# Shaping a minibinder for a bacterial pyridoxamine 5'-phosphate oxidase-like domain

This site asks a binder to cover a small nonpolar patch of isoleucine, proline and phenylalanine while also satisfying exposed backbone groups and a lysine nearby. The target is a bacterial pyridoxamine 5'-phosphate oxidase N-terminal domain-containing protein, and the binder has 65 residues. All structures and outcomes here are computed predictions, untested by experiment.

Target sequence: MERVFEFLKRAGIWYLATVDEYGNPQVRPFGAQNIFEGKLYIETGLKKQVAKQMLAHPRISISGMVEDKWIRLDAYAVYDERLEAQAAMLEANPTLKTMYAVGDGNTAVFYLKNAKANICSLNKEPEIIEFG

Starting binder: QNSGMSPEERAENLENVVDLIRIGIFKGMSEANIRARAKALAEIYGFEDADEALEEALDEVKKRQ

The predicted pose of the binder on its target:
């Protein structure tokens, strides 16, 4: 799990894929991650379509690049409504505080369940990491 | 070419371009790198004029600051 967290942190901008209500893939940039209570968290706003999509269809995929490597991370997104999980995310990613506040009714954190990551490069076998 | 987006799709796609720009700023990326990535994302989404979409997204970021 820590290897995946560090990869996403180094990537800076990574991409989250979801399934919309019509079964179509949707993808957008993300940039915040946190480890809290031994789980890997991501963050968005409940007002955004990505939150509605993850709530309706928790199956997600994440990709990102660091130098000549990329990650393929497949998981189930689990919504965590607890204020302490929101607070932990905002403390770890303080620039989010320009847009989000603990308990504002919009801040939403999800942890990754049944996660499988492949950290890939062109000339080597992928590094496989499973957690959650 | 499939250049038409519904108003709802366009708003969502533009919001994602805005988010990329904000993340790039927070991570300390160069303006040139941010612009290049934001324009590429707009092209992927199928905006008819990716340069115009980029400028629209940049303006939106300024409004939220």

The binder's first helix makes most of the contacts, laying Leu20 and Ile23 against target Ile13 and Pro29. From the second helix, Leu41 meets target Pro29 and Tyr45 hydrogen-bonds to the backbone of target Val27.

Each round modifies the incumbent, the best design so far. Residues belong to the binder unless identified as the target's.

## Round 1: Asn16Gln and Lys27Asn

In the first helix, Asn16 rests against target Arg28, while Lys27 lies on target Gly12 and hydrogen-bonds to the backbone of target Gly31. Due to these substitutions, the predicted interaction is undermined, and the incumbent stays. The variant has no reliable placement. Asparagine may be too short to reach that backbone, though either change could be responsible.

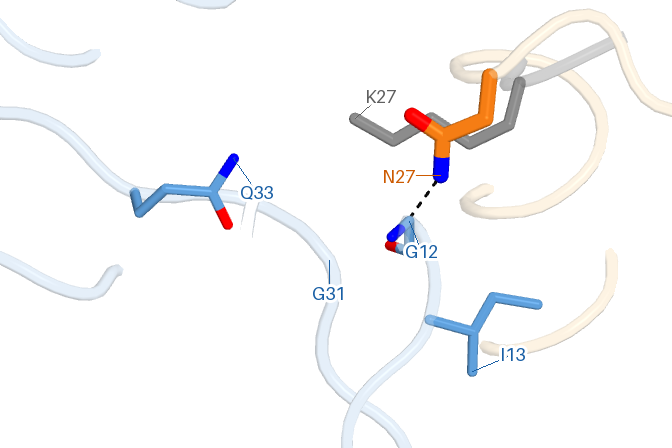
Lys27Asn near target Gly12, Ile13 and Gly31, with the old side chain gray, the new one orange and target residues blue. These views use one predicted model apiece and draw its polar contacts as dashes; the discussion ignores those that don't recur across predictions.

## Round 2: Asn16Gln and Glu31Leu

The amide beside target Arg28 is lengthened again, while Glu31, a second-helix residue without a steady target partner, becomes leucine. As a result, predicted affinity decreases, and the pair is dropped. The binding geometry is again uncertain. Suspicion falls on Asn16Gln, shared by both losses, but it has not been isolated.

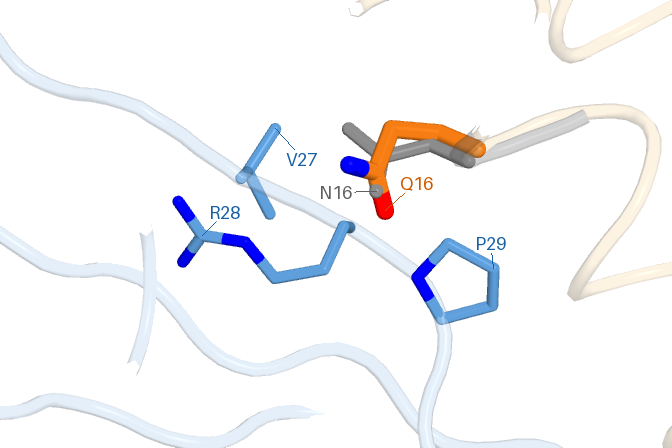
Asn16Gln beside target Val27, Arg28 and Pro29.

## Round 3: Glu12Arg and Phe26Gly

Toward opposite ends of the first helix, Glu12 touches target Gln49 and Phe26 covers target Thr95 and Met99. The computed verdict on this variant is roughly neutral for binding, so the incumbent remains. Arg12 only grazes target Gln49, and Gly26 scarcely reaches target Thr95. The aromatic ring apparently contributes little, unless the two changes offset each other.

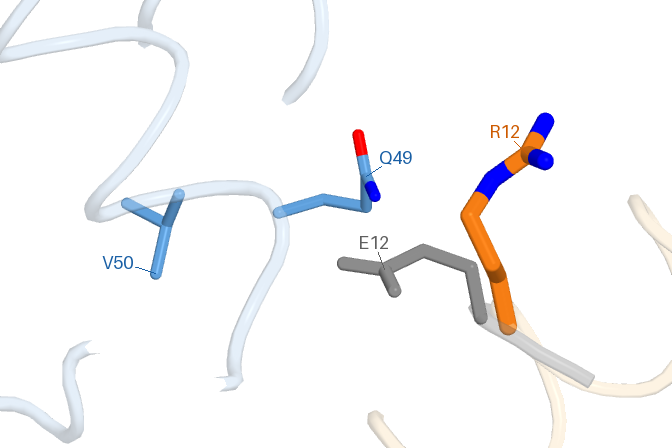
Glu12Arg beside target Gln49 and Val50.

## Round 4: Asp19Phe and Lys27Gln

Asp19, midway along the first helix, forms a salt bridge with target Lys48, and Lys27 bonds to the backbone of target Gly31. The call for replacing both is that predicted binding is down, and neither change is kept. No dependable complex emerges. Phenylalanine cannot pair with a charge and glutamine is shorter than lysine, so two polar anchors may be compromised together.

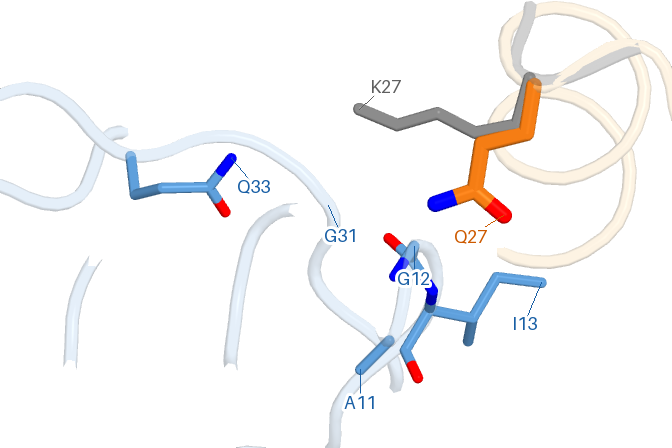
Lys27Gln near target Gly12, Ile13 and Gly31, with the variant laid onto the earlier design's pose.

## Round 5: Phe26Asn and Asn33Ser

Phe26 lies against target Thr95 and Met99, whereas Asn33, in the second helix, has no lasting contact. With these substitutions, the incumbent is outperformed in predicted binding, and both carry forward. Asn26 touches target Thr95 and hydrogen-bonds to it, while Ser33 remains unengaged. A small amide plausibly suits a threonine neighbour better than a phenyl ring does, although the serine may also contribute.

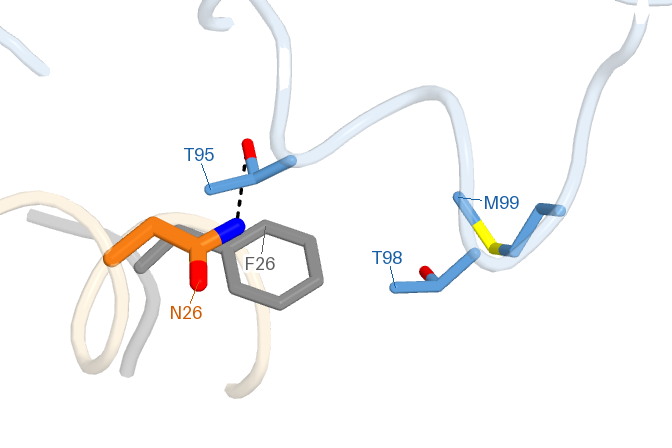
Phe26Asn beside target Thr95, Thr98 and Met99.

## Round 6: Asn16Arg and Leu20Arg

Asn16 now touches target Arg28 and Pro29, and Leu20, one turn along, meets target Ile13 and Pro29. Per the model, binding with arginine at both positions moves sharply downward, leaving the incumbent in place. The variant cannot be placed with confidence. Long cations are probably a poor match for a nonpolar patch bordered by the target's own arginine.

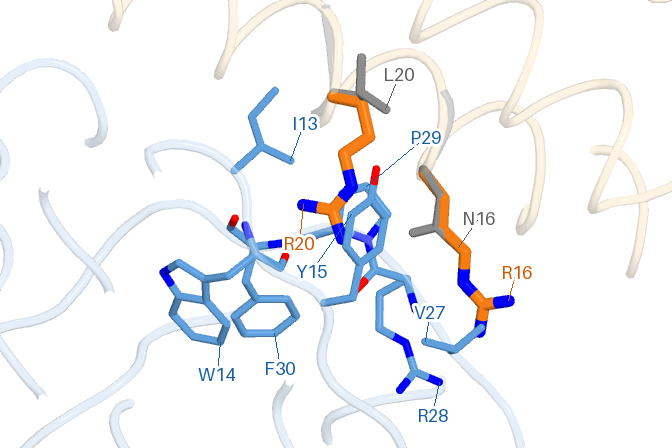
Leu20Arg and Asn16Arg near target Ile13, Arg28 and Pro29, with the variant laid onto the earlier design's pose.

## Round 7: Asn16Trp and Arg37Trp

Asn16 sits against target Arg28 and Pro29, while Arg37 brushes target Ile13 from the second helix. Due to the two tryptophans, the modelled interaction is severely undermined, and both are discarded. There is no trustworthy pose to inspect. Crowding at position 16 would fit the glutamine and arginine results, though each came with another substitution.

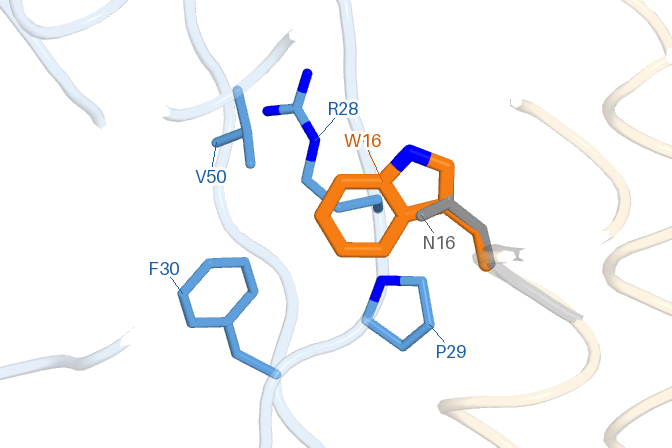
Asn16Trp near target Arg28, Pro29 and Phe30, with the variant laid onto the earlier design's pose.

## Round 8: Leu20Ile and Lys27Gln

Leu20 contacts target Ile13 and Pro29, and Lys27 spans target Gly12 and Gly31. As a result of these substitutions, expected affinity decreases steeply, and the incumbent stands. The new contacts are uncertain. Isoleucine keeps the hydrophobicity but branches closer to the backbone, which may spoil the fit, and glutamine may miss the hydrogen bond that lysine makes.

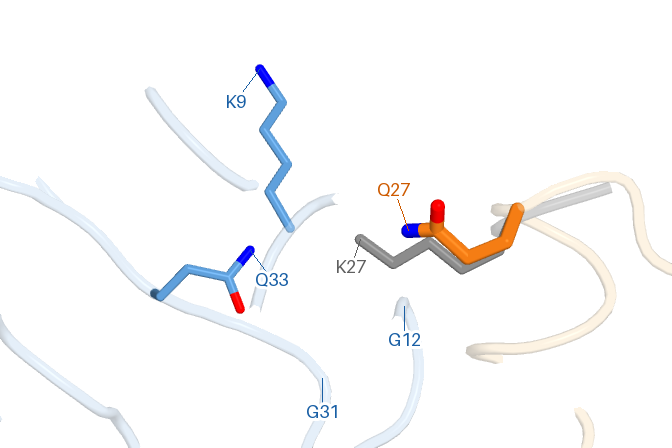
Lys27Gln near target Gly12, Gly31 and Gln33.

## Round 9: Glu12Phe and Ile23Met

Glu12 leans on target Gln49, and Ile23 nestles among target Ile13, Phe30 and Gly31. The predicted verdict is destabilizing for binding, so the pair is set aside. Phe12 still meets target Gln49, but Met23 trades target Gly31 for target Pro29. Elsewhere, Asn26 loses its hydrogen bond and Met29 leaves target Ile13, suggesting that the binder sits differently on the patch.

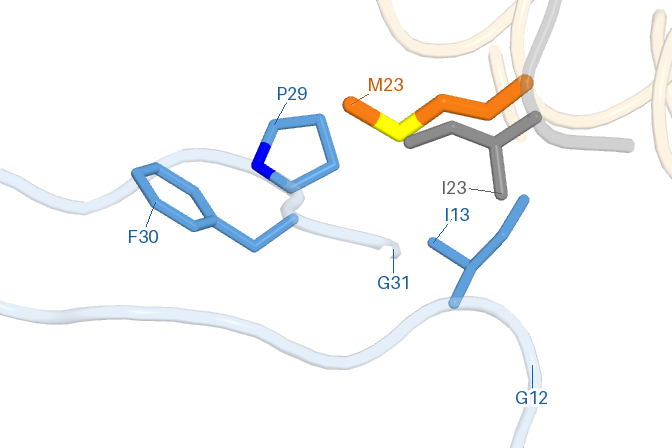
Ile23Met among target Ile13, Pro29, Phe30 and Gly31.

## Round 10: Met29Phe

Met29, in the loop after the first helix, rests on target Ile13. The call for phenylalanine here is that predicted binding is up by a wide margin, making this the incumbent. Phe29 covers target Gly12 and Ile13, and its rigid ring probably caps that loop better than flexible methionine.

This single substitution wins even though Asn16 leaves target Pro29, Leu20 leaves target Ile13, and Asn26 loses its hydrogen bond to target Thr95.

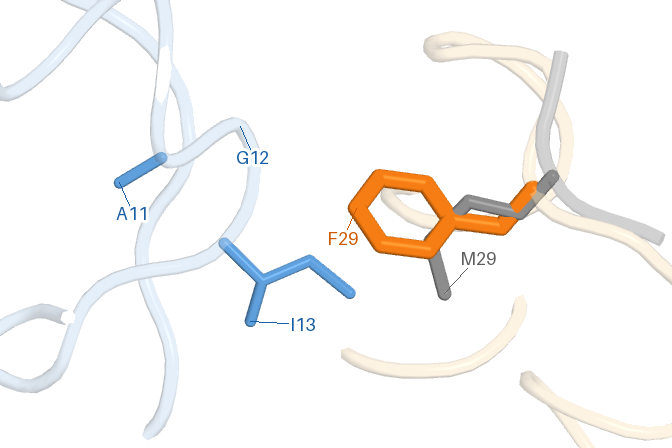
Met29Phe beside target Ala11, Gly12 and Ile13.

## Round 11: Asp19Gln and Asn26Ser

Asp19 pairs with target Lys48, and Asn26 touches target Thr95. If both are replaced, the incumbent is predicted to remain the better binder, so it stays. Gln19 hydrogen-bonds to target Lys48 and the backbone of target Pro29, while Ser26 keeps the threonine contact. Two hydrogen bonds from a neutral amide may not repay the lost salt bridge, though the serine could share the blame.

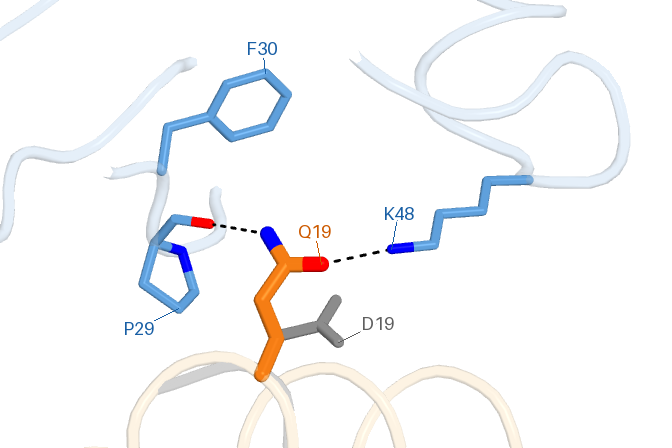
Asp19Gln near target Pro29, Phe30 and Lys48.

## Round 12: Arg22Tyr and Gly24Val

In the first helix, Arg22 lies along target Met99 and Gly24 just skims target Ile13. Per the model, binding after these substitutions falls far below the incumbent's, and neither survives. No convincing pose results. Valine may demand room that glycine does not, and tyrosine lacks arginine's flexibility and charge.

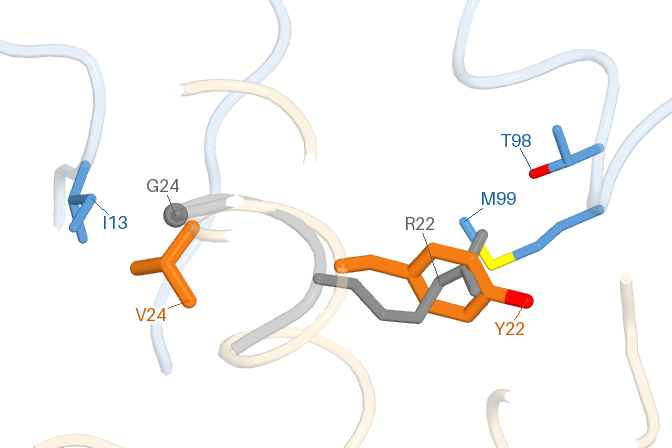
Arg22Tyr and Gly24Val near target Ile13, Thr98 and Met99.

## Round 13: Asp49Ser

Asp49 occupies a binder loop with no persistent target contact. The predicted interaction is essentially undisturbed by serine, and the incumbent is retained. Ser49 finds no partner either, so this charge seems to matter little to recognition.

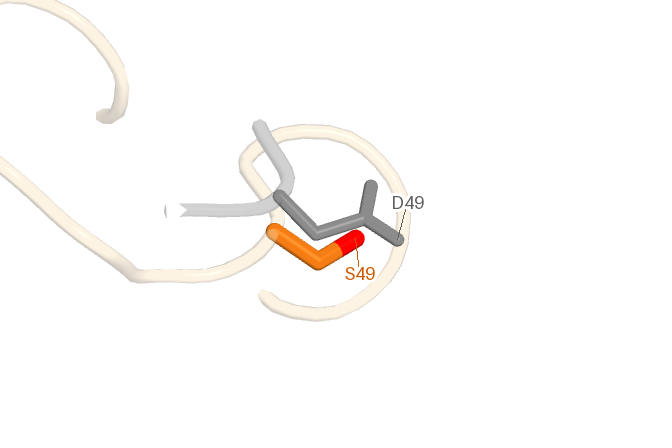
Asp49Ser, with no target residue close enough to draw.

## Round 14: Leu20Gly and Tyr45Val

Leu20 presses on target Pro29, and Tyr45 hydrogen-bonds to the backbone of target Val27. As a result of shortening both, computed affinity decreases greatly, and the variant is dropped. Gly20 makes only glancing contact with target Ile13 and Pro29, and Val45 hardly reaches target Val27. Lost packing and a lost hydrogen bond are the likely costs, and glycine may also loosen the helix.

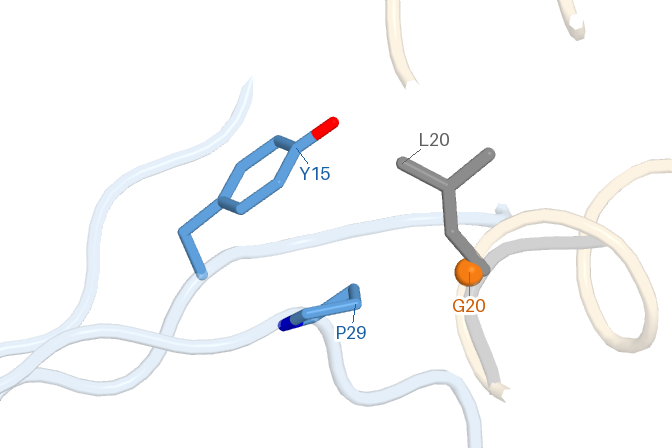
Leu20Gly beside target Tyr15 and Pro29.

## Round 15: Asn16Asp and Arg22Gln

Asn16 adjoins target Arg28, and Arg22 contacts target Met99. The modelled verdict is strongly destabilizing for binding, and the incumbent holds. Aspartate might seem a natural partner for the target's arginine, but there is no reliable pose to show a pairing or explain the loss. Since aspartate matches asparagine in size, bulk at position 16 cannot be the explanation here.

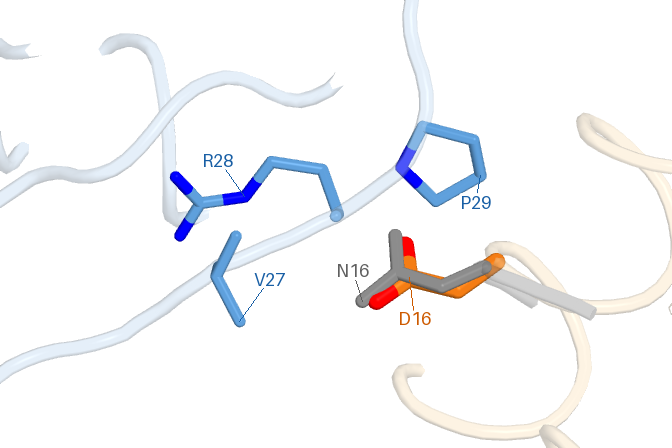
Asn16Asp beside target Val27, Arg28 and Pro29.

## Round 16: Asn2Asp

Asn2, near the binder's amino terminus, has no regular contact with the target. The call for aspartate is that predicted binding is about flat, and the change is not adopted. Asp2 is equally unengaged, which probably explains the indifference.

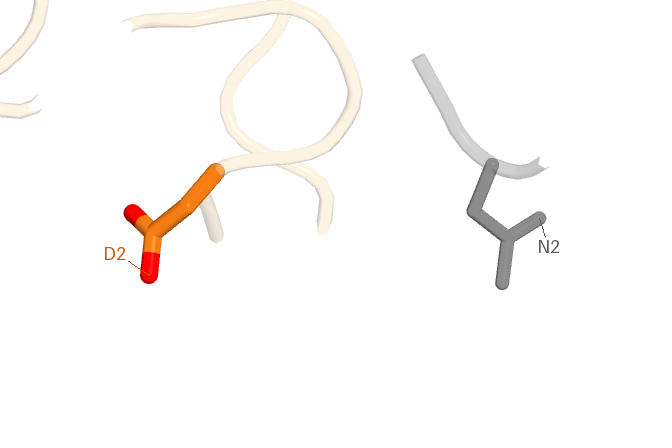
Asn2Asp, with the old binder laid onto the new pose and no target residue close enough to draw.

## Round 17: Phe29Thr

Phe29 reaches from its loop onto target Gly12 and Ile13. If threonine takes its place, the incumbent is predicted to be much the better binder, so phenylalanine stays. Thr29 makes no sustained contact, although Asn26 regains its hydrogen bond to target Thr95. Nonpolar cover at position 29 appears to be worth far more than that bond.

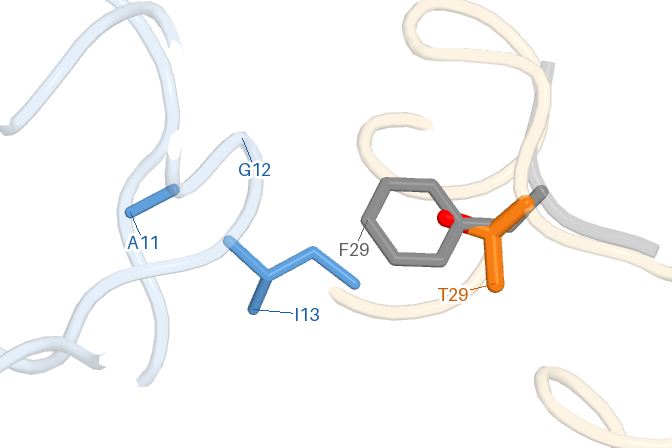
Phe29Thr beside target Ala11, Gly12 and Ile13.

## Round 18: Leu20Val and Asn26Phe

Leu20 meets target Pro29, while Asn26, here reverting to the starting residue, meets target Thr95. Per the model, binding moves steeply downward, and the incumbent remains. Val20 touches target Ile13 and Pro29, Phe26 touches target Thr95, and Asn16 regains target Pro29. These contacts do not explain the loss, although valine's weaker preference for helices might contribute.

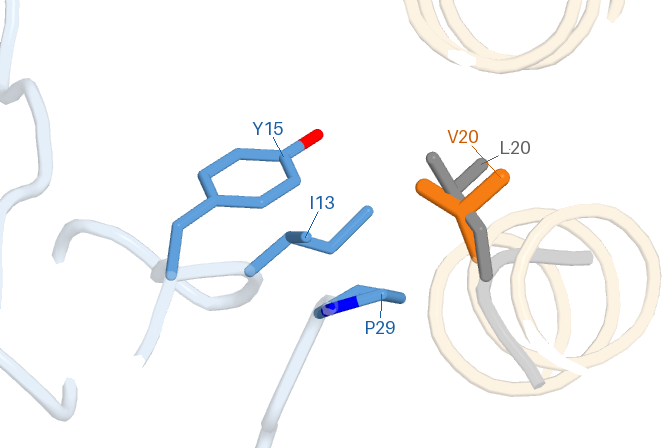
Leu20Val near target Ile13, Tyr15 and Pro29.

## Round 19: Glu12Asp and Val17Leu

Glu12 rests on target Gln49, while Val17, also in the first helix, has no steady partner on the target. Due to these substitutions, the predicted interaction is reinforced, and both are kept. Asp12 retains target Gln49, Leu17 remains unengaged, and Phe29 slips off target Gly12. The contacts offer no clear reason for the gain, though leucine may steady the helix.

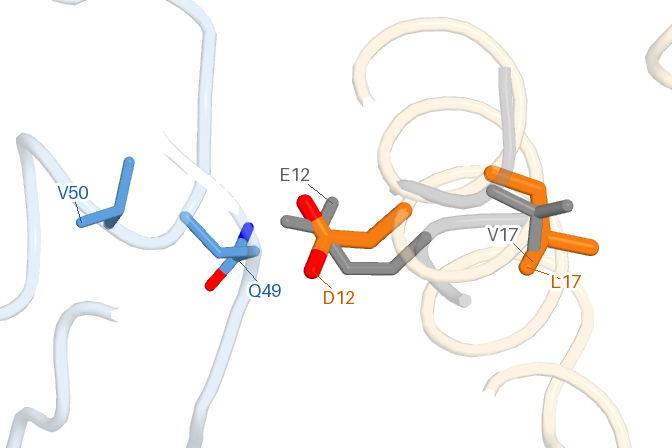
Glu12Asp and Val17Leu, shown with target Gln49 and Val50.

## The resulting design

The best design is the one from round 19. It carries Glu12Asp, Val17Leu, Phe26Asn, Met29Phe and Asn33Ser, and is predicted to bind far better than the start. Its confidently modelled interface also includes hydrogen bonds from Glu8 to target Gln49 and from Arg22 to target Thr98.

Final binder: QNSGMSPEERADNLENLVDLIRIGINKGFSEASIRARAKALAEIYGFEDADEALEEALDEVKKRQ

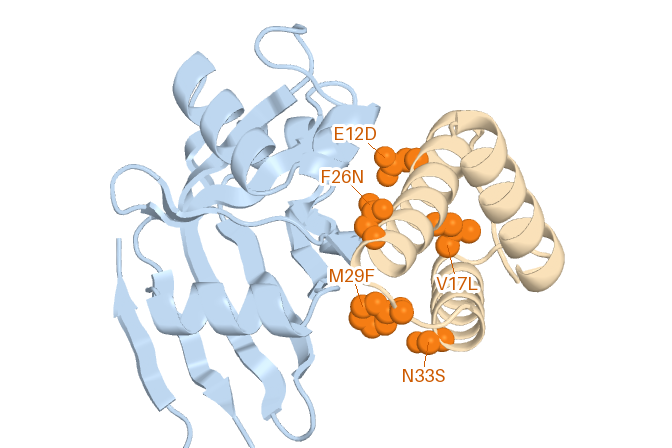
The final complex, with the target pale blue, the binder pale orange and side chains that differ from the start as orange spheres.

## What this target wants

The predictions favor close nonpolar cover of target Ile13, Pro29 and Phe30, supplied by Leu20, Ile23, Phe29 and the unvaried Leu41. The clearest preference is at position 29, where single substitutions put phenylalanine far ahead of both methionine and threonine.

Around that core they favor Asp19 paired with target Lys48, Lys27 and Tyr45 bonded to target backbone, Asn16 against target Arg28, and Arg22 beside target Thr98 and Met99. A small polar residue seems to suit position 26, although its hydrogen bond is dispensable.

They disfavor enlarging or charging Asn16, replacing Leu20 even with close relatives, removing the polar anchors, and possibly adding bulk at Gly24. These cautions rest on paired substitutions, so each is less certain than the preference for Phe29.